User: The target is a DUF503 domain-containing protein from Calditrichota.

Target sequence: MIVGILELELYLSGSDSLKYKRMILRSLRDRLRKKLNVSVAETALQEKWQRARLGIAVVSNRRAHADEVLQKAFALVDSVNEAEIIDHGFEYK

Starting antibody Fv, with heavy (HC) and light (LC) chains each numbered sequentially: VH: EVKLQESGAELVKPGASVKLSCKASGYTLTSYNMDWVKQRPGQGLEWIGNIIIIIDEINYNEKFKNKATLTVDTSSSTAYMQLSSLTSDDSAVYYCARTRKYTDEKPVHAMDFWGQGTSVTVSS VL: DIVMTQSQKFMSTSVGDRVSITCKASQNVGRRVSWYQQKPGKSPKPLIYWASNRHTGVPDRFTGSRSGTDFTLTISNVQSEDLADYFCEQGSSSSSTFGAGTKLELK

Structure prediction before any mutation:
């Protein structure tokens, strides 16, 4: 059993409130869950208006499949104009 | 070795359509986006749009939304751009460029490799 | 709609000089700015990504910097092969905009 983990740090340059940030993160989370079989949570920086840390996880029998799903997750988050990925990390367990 | 091989020069009549190709090799196609850029003679660079290949999403500059159609054939590693209803304003060099790599080390928001360009000349 | 303004269309320099090419974004774009070099008849070549990171193989004399919405490409110790057009670009996976370009020429 492989657990793939993608951690992202996001910068939301246009955010002026936690309400705005949460709206953007909800949209991202909903799209990720709809398009991919992944678990998504904000893992840190919950109090920051312009920063967020997202954790994305997938369970698979194969490292290559987990990696493909997480690469799609990366691309989905990166496609959003309202949030910039400023750091990322992949981990497989 | 990374290569983006664009199709050859086109001489076309006004009102026609043309389909340009960009054959990618030497890298994993789905790890990058494919962007298209226009440059008229003696002028600057103008972004047309891209394909985010791994998720099959296509984005257009609003100016080109009704001019260009972007597609990709992943089995042949070839991206295409069709230009329709050609006018003299469409006479330009058109580049394909790859952007946005999936790496374990860092994201890159840049067109880090460019094709050689395809010249399109629209003449009556 | 984001506009990238390169206010200098032409800059004259001499070999060995230090020049700075500027680009101003119409709004906050974070660090999502890249720089490209283009010589006549050639494809653009990448120089800088993420405002200040050099692409592989780019000489150390090219540096990028950011102050708010103002972005600068600095070329120290200009060489004759550095005479080219320079374009800034802001972009994400879904959108991109180029500046109009700055031509670097010899005095």
């Amino acid at each position: 059993m492989i657990v793939g983990i993608l951690e992202l740090e996001l910068y939301l340059s246009g955010s002026d409130s936690l309400k705005y940030k949460r709206m953007i993160l909800r949209s991202l989370r909903d799209r990720l869950r709809k398009k991919l079989n992944v678990s998504v949570a904000e893992t840190a920086l919950q109090e920051k208006w312009q920063r967020a840390r997202l954790g994305i996880a997938v369970v698979s029998n194969r490292r290559a499949h987990a990696d493909e799903v997480l690469q799609k997750a990366f691309a989905l988050v990166d496609s959003v104009n309202e949030a910039e990925i400023i750091d990322h990390g992949f981990e497989y367990k | 070795e990374v290569k983006l091989q664009e199709s050859g020069a086109e001489l076309v009549k006004p009102g026609a359509s043309v389909k340009l190709s960009c054959k990618a090799s030497g890298y994993t196609l789905t790890s990058y986006n494919m962007d298209w850029v226009k440059q008229r003679p003696g002028q600057g660079l103008e972004w047309i749009g891209n394909i985010i290949i791994i998720i099959d999403e296509i984005n257009y500059n609003e100016k080109f939304k009704n001019k260009a159609t972007l597609t990709v054939d992943t089995s042949s590693s070839t991206a295409y751009m069709q230009l329709s209803s050609l006018t003299s304003d469409d006479s330009a060099v058109y580049y394909c460029a790859r952007t946005r790599k999936y790496t374990d080390e860092k994201p890159v928001h840049a067109m880090d490799f460019w094709g050689q360009g395809t010249s399109v000349t629209v003449s009556s | 709609d984001i506009v990238m303004t390169q206010s200098q269309k032409f800059m004259s320099t001499s070999v060995g000089d230090r020049v700075s090419i500027t680009c101003k974004a119409s709004q906050n774009v974070g660090r999502r700015v890249s720089w490209y070099q283009q010589k006549p008849g050639k494809s653009p070549k990448p120089l800088i990504y993420w405002a200040s990171n050099r692409h592989t193989g780019v000489p150390d004399r090219f540096t990028g910097s950011r102050s708010g919405t103002d972005f600068t490409l600095t070329i120290s110790n200009v060489q004759s092969e550095d005479l080219a057009d320079y374009f800034c670009e802001q972009g994400s996976s879904s959108s991109s905009t180029f500046g109009a370009g700055t031509k670097l020429e010899l005095k």

Reply: Every structure and binding outcome here is computed, and none is measured.

User: Does LC S93H leave binding better or worse?

Reply: Much worse, by prediction. LC S93, in CDR-L3, hydrogen-bonds to and packs against the target's helical D78. With histidine, no reliable pose emerges, perhaps because the ring needs more room.

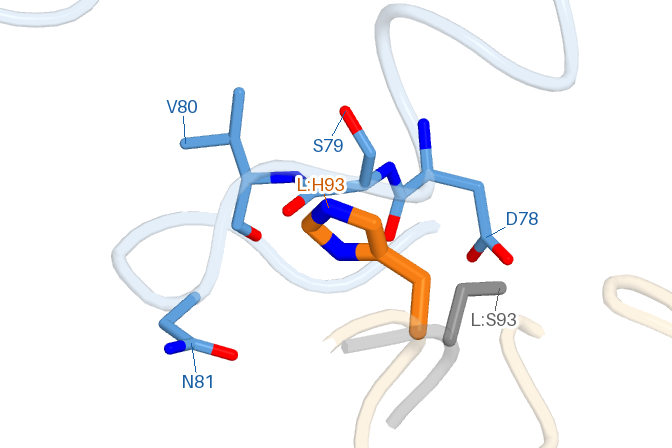
LC S93H laid onto the earlier pose near target D78, S79, V80 and N81, with the old side chain gray, the new orange and target residues blue. Here and below, any dashes link polar atoms that lie close in one sampled model; the text counts only contacts that most of the models share.

User: Does LC S93T do anything to binding?

Reply: Yes, it sharply weakens predicted binding. Threonine keeps a hydroxyl, yet the pose becomes uncertain. Even one extra methyl may be too much beside target D78.

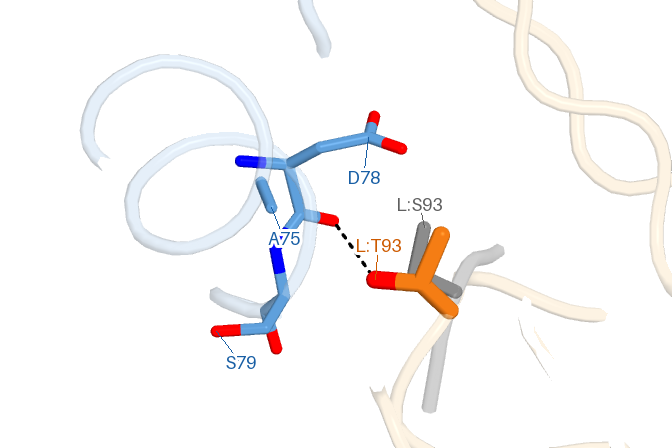
LC S93T near target A75, D78 and S79.

User: HC K101G with HC K106R: good idea or bad?

Reply: Good; predicted affinity rises, making this the best design so far. In CDR-H3, HC 101 has no stable contact either way, while HC 106 goes from brushing target H88 to brushing I86. Elsewhere, HC E57 gains a salt bridge to target K35, HC P107 packs on F74, and LC R31 gains a backbone hydrogen bond to E84, though HC T103 loses its bond to H88. The loop may settle differently, but neither mutation can be credited alone.

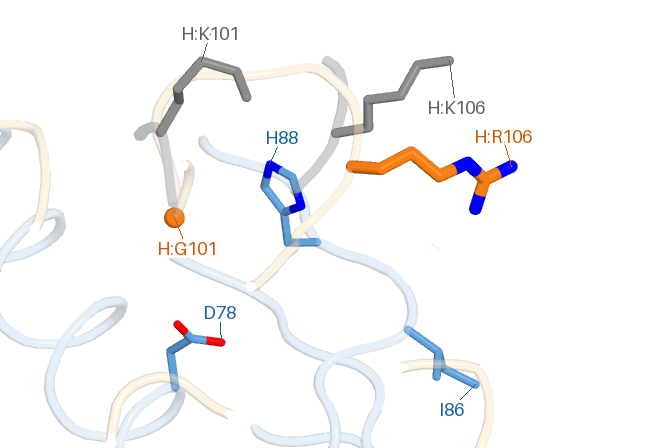
HC K101G and K106R near target D78, I86 and H88.

User: Is HC Y102W better or worse than the best design so far?

Reply: Far worse, as modelled. This CDR-H3 tyrosine lies against Q71 and F74 on the target helix, whereas tryptophan keeps only F74. The larger ring probably fits less well.

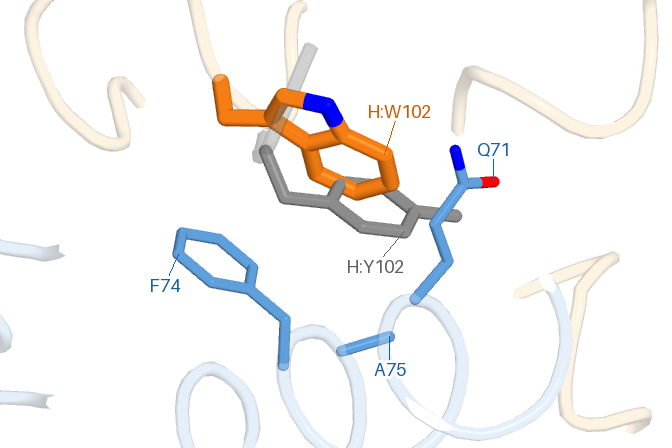
HC Y102W near target Q71, F74 and A75.

User: Does HC D104S affect binding?

Reply: Yes, it strengthens predicted binding and is carried forward. Aspartate only grazes target H88; serine makes a backbone hydrogen bond to that strand residue and packs on F90. A small, uncharged residue plausibly settles more easily there. HC R100 and Y102 also gain polar contacts with target D78, and HC S31 with Q71, although the K35 salt bridge and LC N28's hydrogen bonds go.

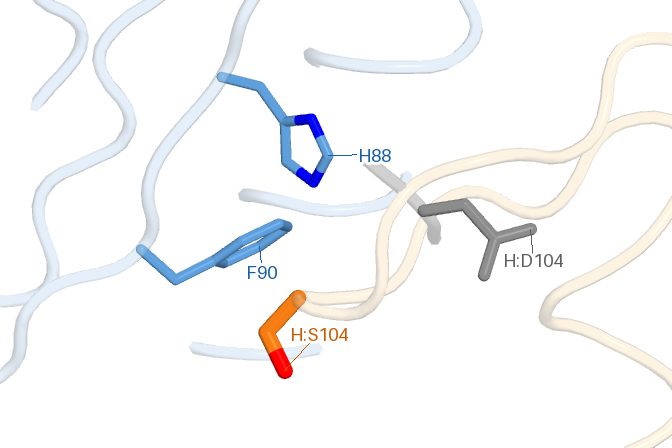
HC D104S near target H88 and F90, with the old binder laid onto the new pose.

User: Is HC Y102F a good idea?

Reply: No, computed binding drops steeply. Phenylalanine still packs on target F74 and A75 but loses tyrosine's packing and hydrogen bond with D78. HC S104 also leaves target F90, suggesting that the hydroxyl helps position the loop.

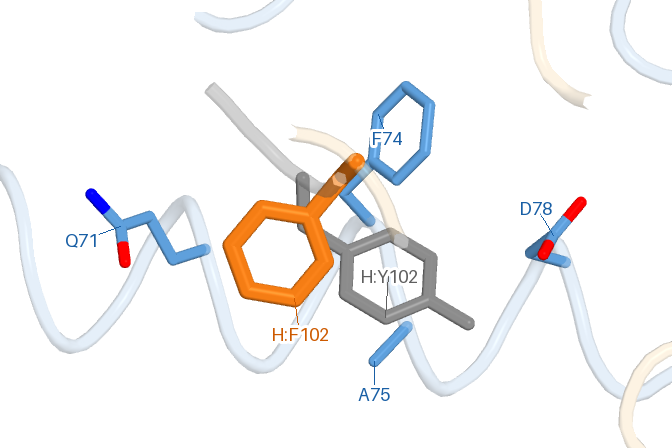
HC Y102F near target Q71, F74, A75 and D78.

User: Tell me whether LC S93P helps or hurts.

Reply: It is predicted to hurt badly. Proline retains serine's packing on target D78 and adds S79, while HC T103 loses its bond to H88. The contacts don't fully explain the drop; the missing hydroxyl or stiffer backbone may matter.

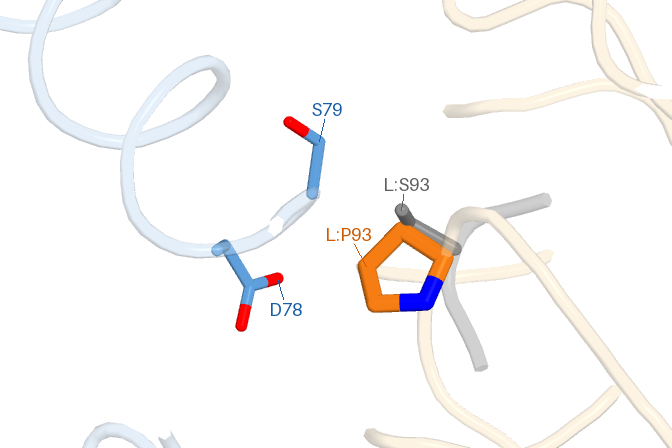
LC S93P near target D78 and S79.

User: Do HC R100P and HC T103S together change anything?

Reply: Yes, modelled binding is much weaker. HC R100 forms a salt bridge with target D78, and HC T103 a backbone hydrogen bond with H88; the variant has no dependable pose. Proline cannot supply that charge, but the two mutations' effects are inseparable.

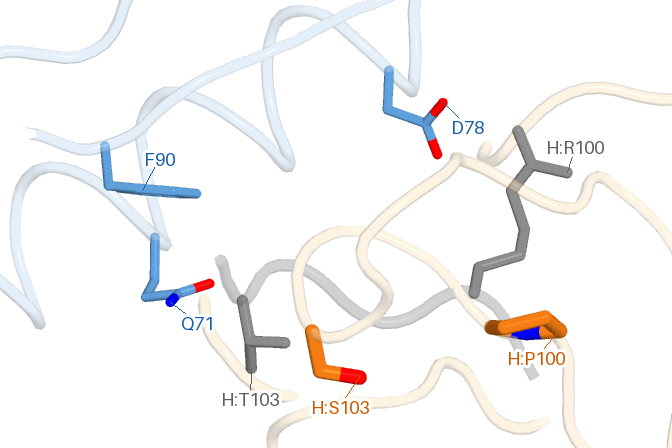
HC R100P and T103S near target Q71, D78 and F90.

User: HC S104G: good idea or bad?

Reply: Bad; expected affinity falls a long way. Glycine keeps the backbone bond to target H88 but loses the F90 packing, and HC T103's bond to H88 goes too. Serine seems to offer enough side chain to touch F90 without aspartate's charge.

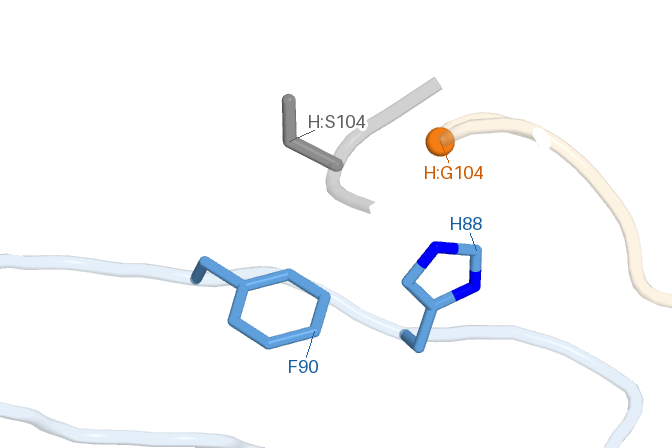
HC S104G near target H88 and F90.

User: Do HC P107A and LC N28S leave binding better or worse?

Reply: Neither; predicted binding is about equal, so they aren't kept. Alanine loosens proline's packing on target H88, and LC 28 loses a faint touch on S13. Both contacts appear dispensable.

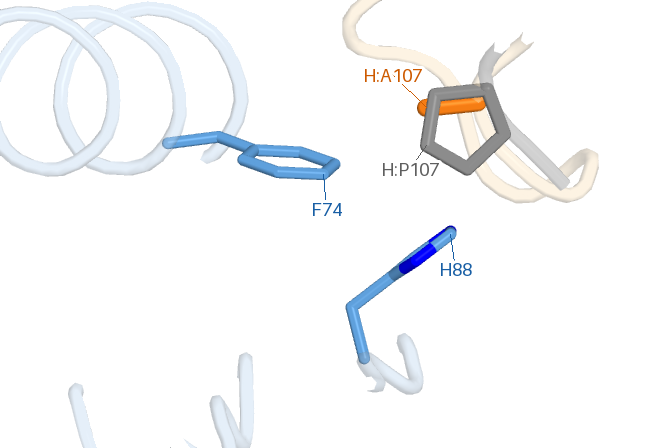
HC P107A near target F74 and H88.

User: Does LC R31N do anything?

Reply: Not really, it is predicted to be neutral and isn't adopted. This CDR-L1 arginine only skims target E84, so losing that contact probably costs little.

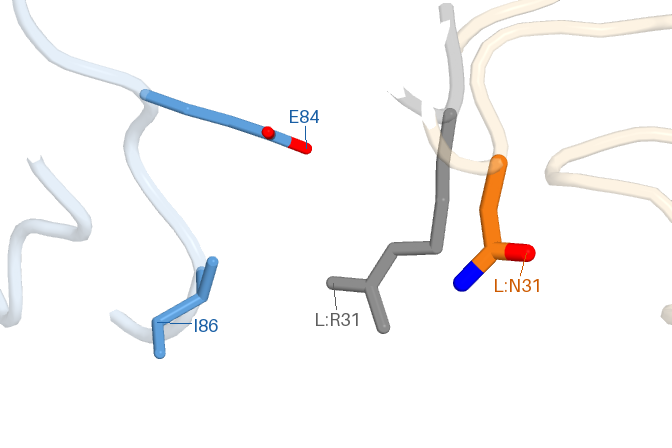
LC R31N near target E84 and I86.

User: Is LC S93D a good idea?

Reply: No, predicted binding drops heavily. Serine rests against target D78, while aspartate yields no trustworthy pose. Charge repulsion may contribute, but with histidine, threonine and proline also faring poorly, the common thread seems to be a close fit for serine.

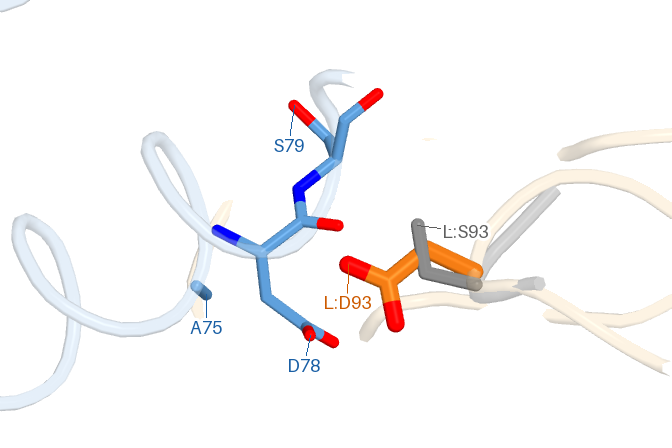
LC S93D laid onto the earlier pose near target A75, D78 and S79.

User: Is HC R106F better or worse?

Reply: About level in the predictions, so arginine stays. Both residues merely brush target H88, suggesting that this position needs neither charge nor an aromatic ring.

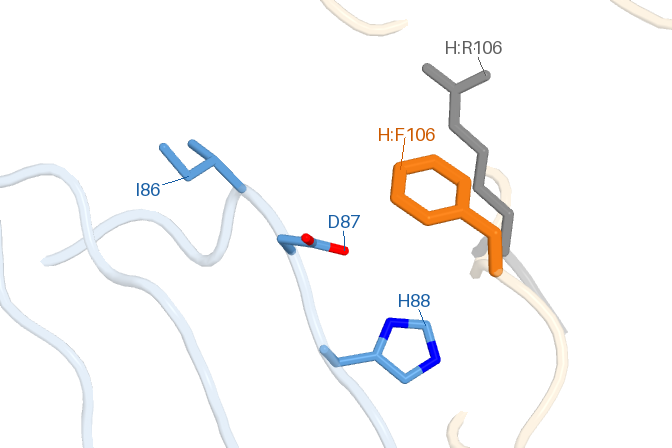
HC R106F near target I86, D87 and H88.

User: Does HC Y102R with HC E105V affect binding?

Reply: Yes, it greatly weakens computed binding. HC Y102 covers target F74, A75 and D78, HC E105 makes a backbone bond to H88, and with both replaced the pose is unresolved. Losing tyrosine is a likely cause given the earlier variants, though valine may contribute.

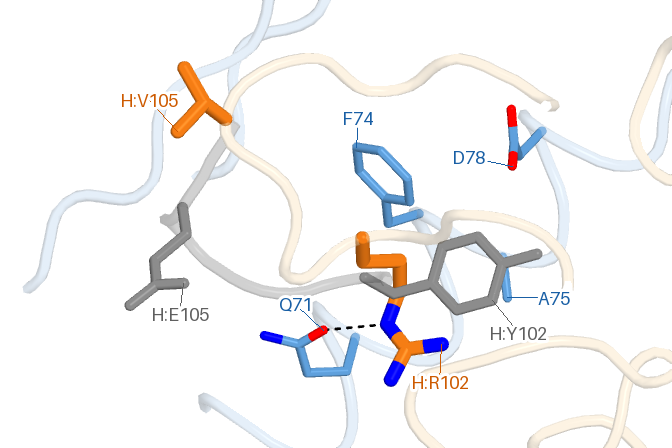
HC Y102R and E105V near target Q71, F74, A75 and D78.

User: HC E105W with LC W50R: good idea or bad?

Reply: Bad; predicted affinity falls sharply. The new tryptophan keeps the backbone bond to target H88 and packs on L6, L70, Q71, F74, H88 and F90. However, LC W50 in CDR-L2 hydrogen-bonds to target E84 and packs along E84, I85 and I86, which arginine hardly reaches. The pose shifts, and HC R100 and Y102 lose their polar bonds to target D78. Either mutation could be responsible; the added packing evidently doesn't compensate.

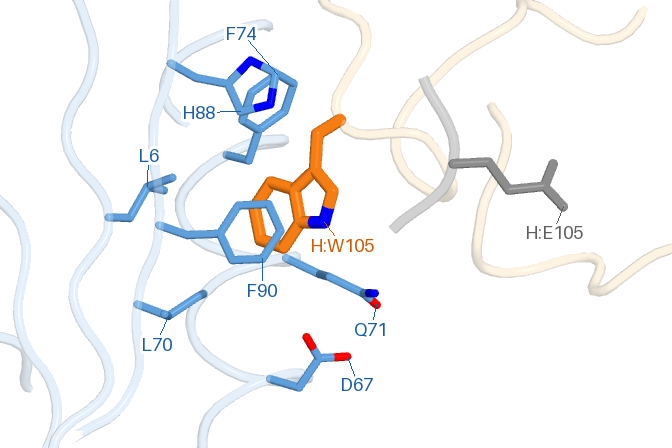
HC E105W near target L6, D67, L70, Q71, F74, H88 and F90, with the old binder laid onto the new pose.

User: Does LC G30R leave binding better or worse?

Reply: Better, by prediction, and it becomes the best design so far. Glycine makes no lasting contact from CDR-L1, whereas arginine packs on target Y11 and forms a salt bridge with E84. Its length and positive charge seem well matched to these strand residues.

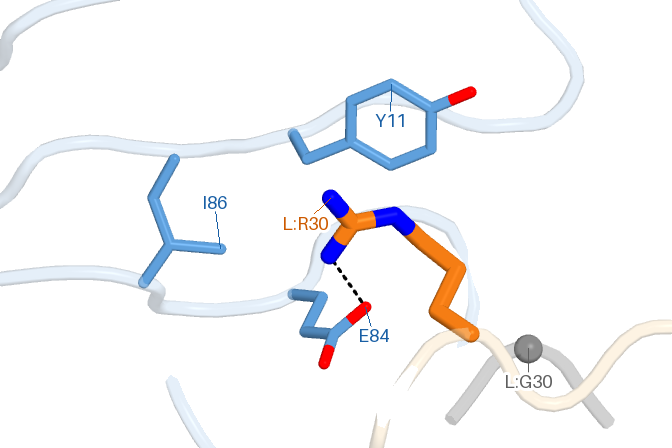
LC G30R near target Y11, E84 and I86.

User: With LC R30 in place, does HC Y102F change binding?

Reply: Yes, modelled binding is far weaker. Tyrosine packs on target Q71, F74, A75 and D78 and hydrogen-bonds to D78; phenylalanine gives no convincing pose. This again points to the hydroxyl.

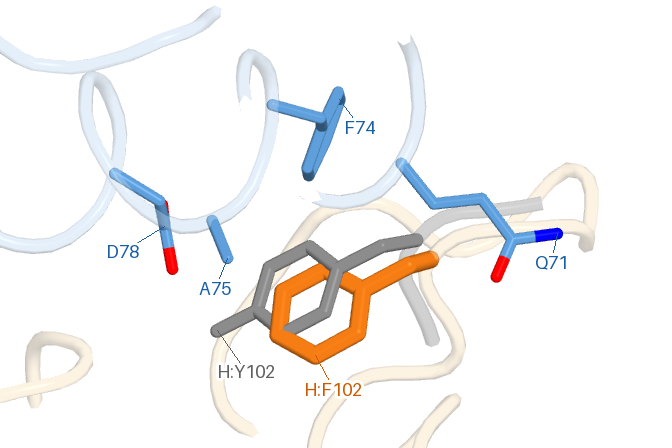
HC Y102F near target Q71, F74, A75 and D78.

User: Which design is best overall?

Reply: The one combining HC K101G, D104S and K106R with LC G30R. It has a confidently modelled interface and is predicted to bind far better than the start.

Final sequence: VH: EVKLQESGAELVKPGASVKLSCKASGYTLTSYNMDWVKQRPGQGLEWIGNIIIIIDEINYNEKFKNKATLTVDTSSSTAYMQLSSLTSDDSAVYYCARTRGYTSERPVHAMDFWGQGTSVTVSS VL: DIVMTQSQKFMSTSVGDRVSITCKASQNVRRRVSWYQQKPGKSPKPLIYWASNRHTGVPDRFTGSRSGTDFTLTISNVQSEDLADYFCEQGSSSSSTFGAGTKLELK

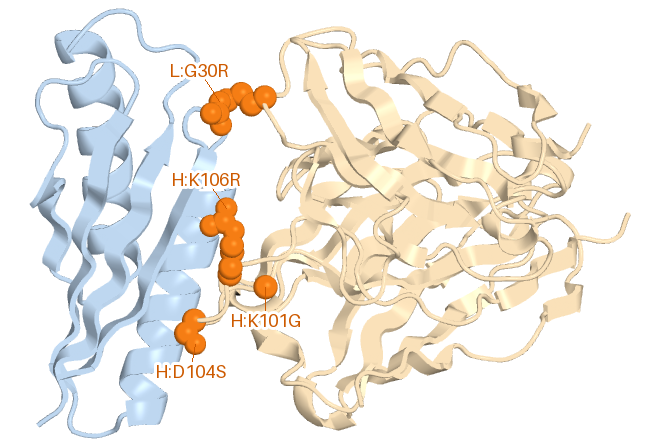
The final complex, with the target pale blue, the binder pale orange and side chains differing from the start as orange spheres.

User: What does this target want from a binder?

Reply: The predictions favor gripping both its helix and its strands. Around target D78, they favor tyrosine at HC 102, with its ring against F74 and A75, serine at LC 93, and a salt bridge from HC R100. Hydrophobic HC I54 and I55 cover target Q71, K72, A75 and L76, though no variant tests them.

On the strands, they favor CDR-H3 backbone bonds to target H88 and a small, uncharged serine at HC 104 against F90. Target E84 pairs with positive LC R30 and R32, while aromatic LC W50 lies across E84 and I86. HC 106 and 107 and LC 28 and 31 tolerate the changes tried.

The predictions argue against replacing LC S93 or HC Y102, even conservatively, against aspartate or glycine at HC 104, and against gaining packing at the expense of the bonds to target D78.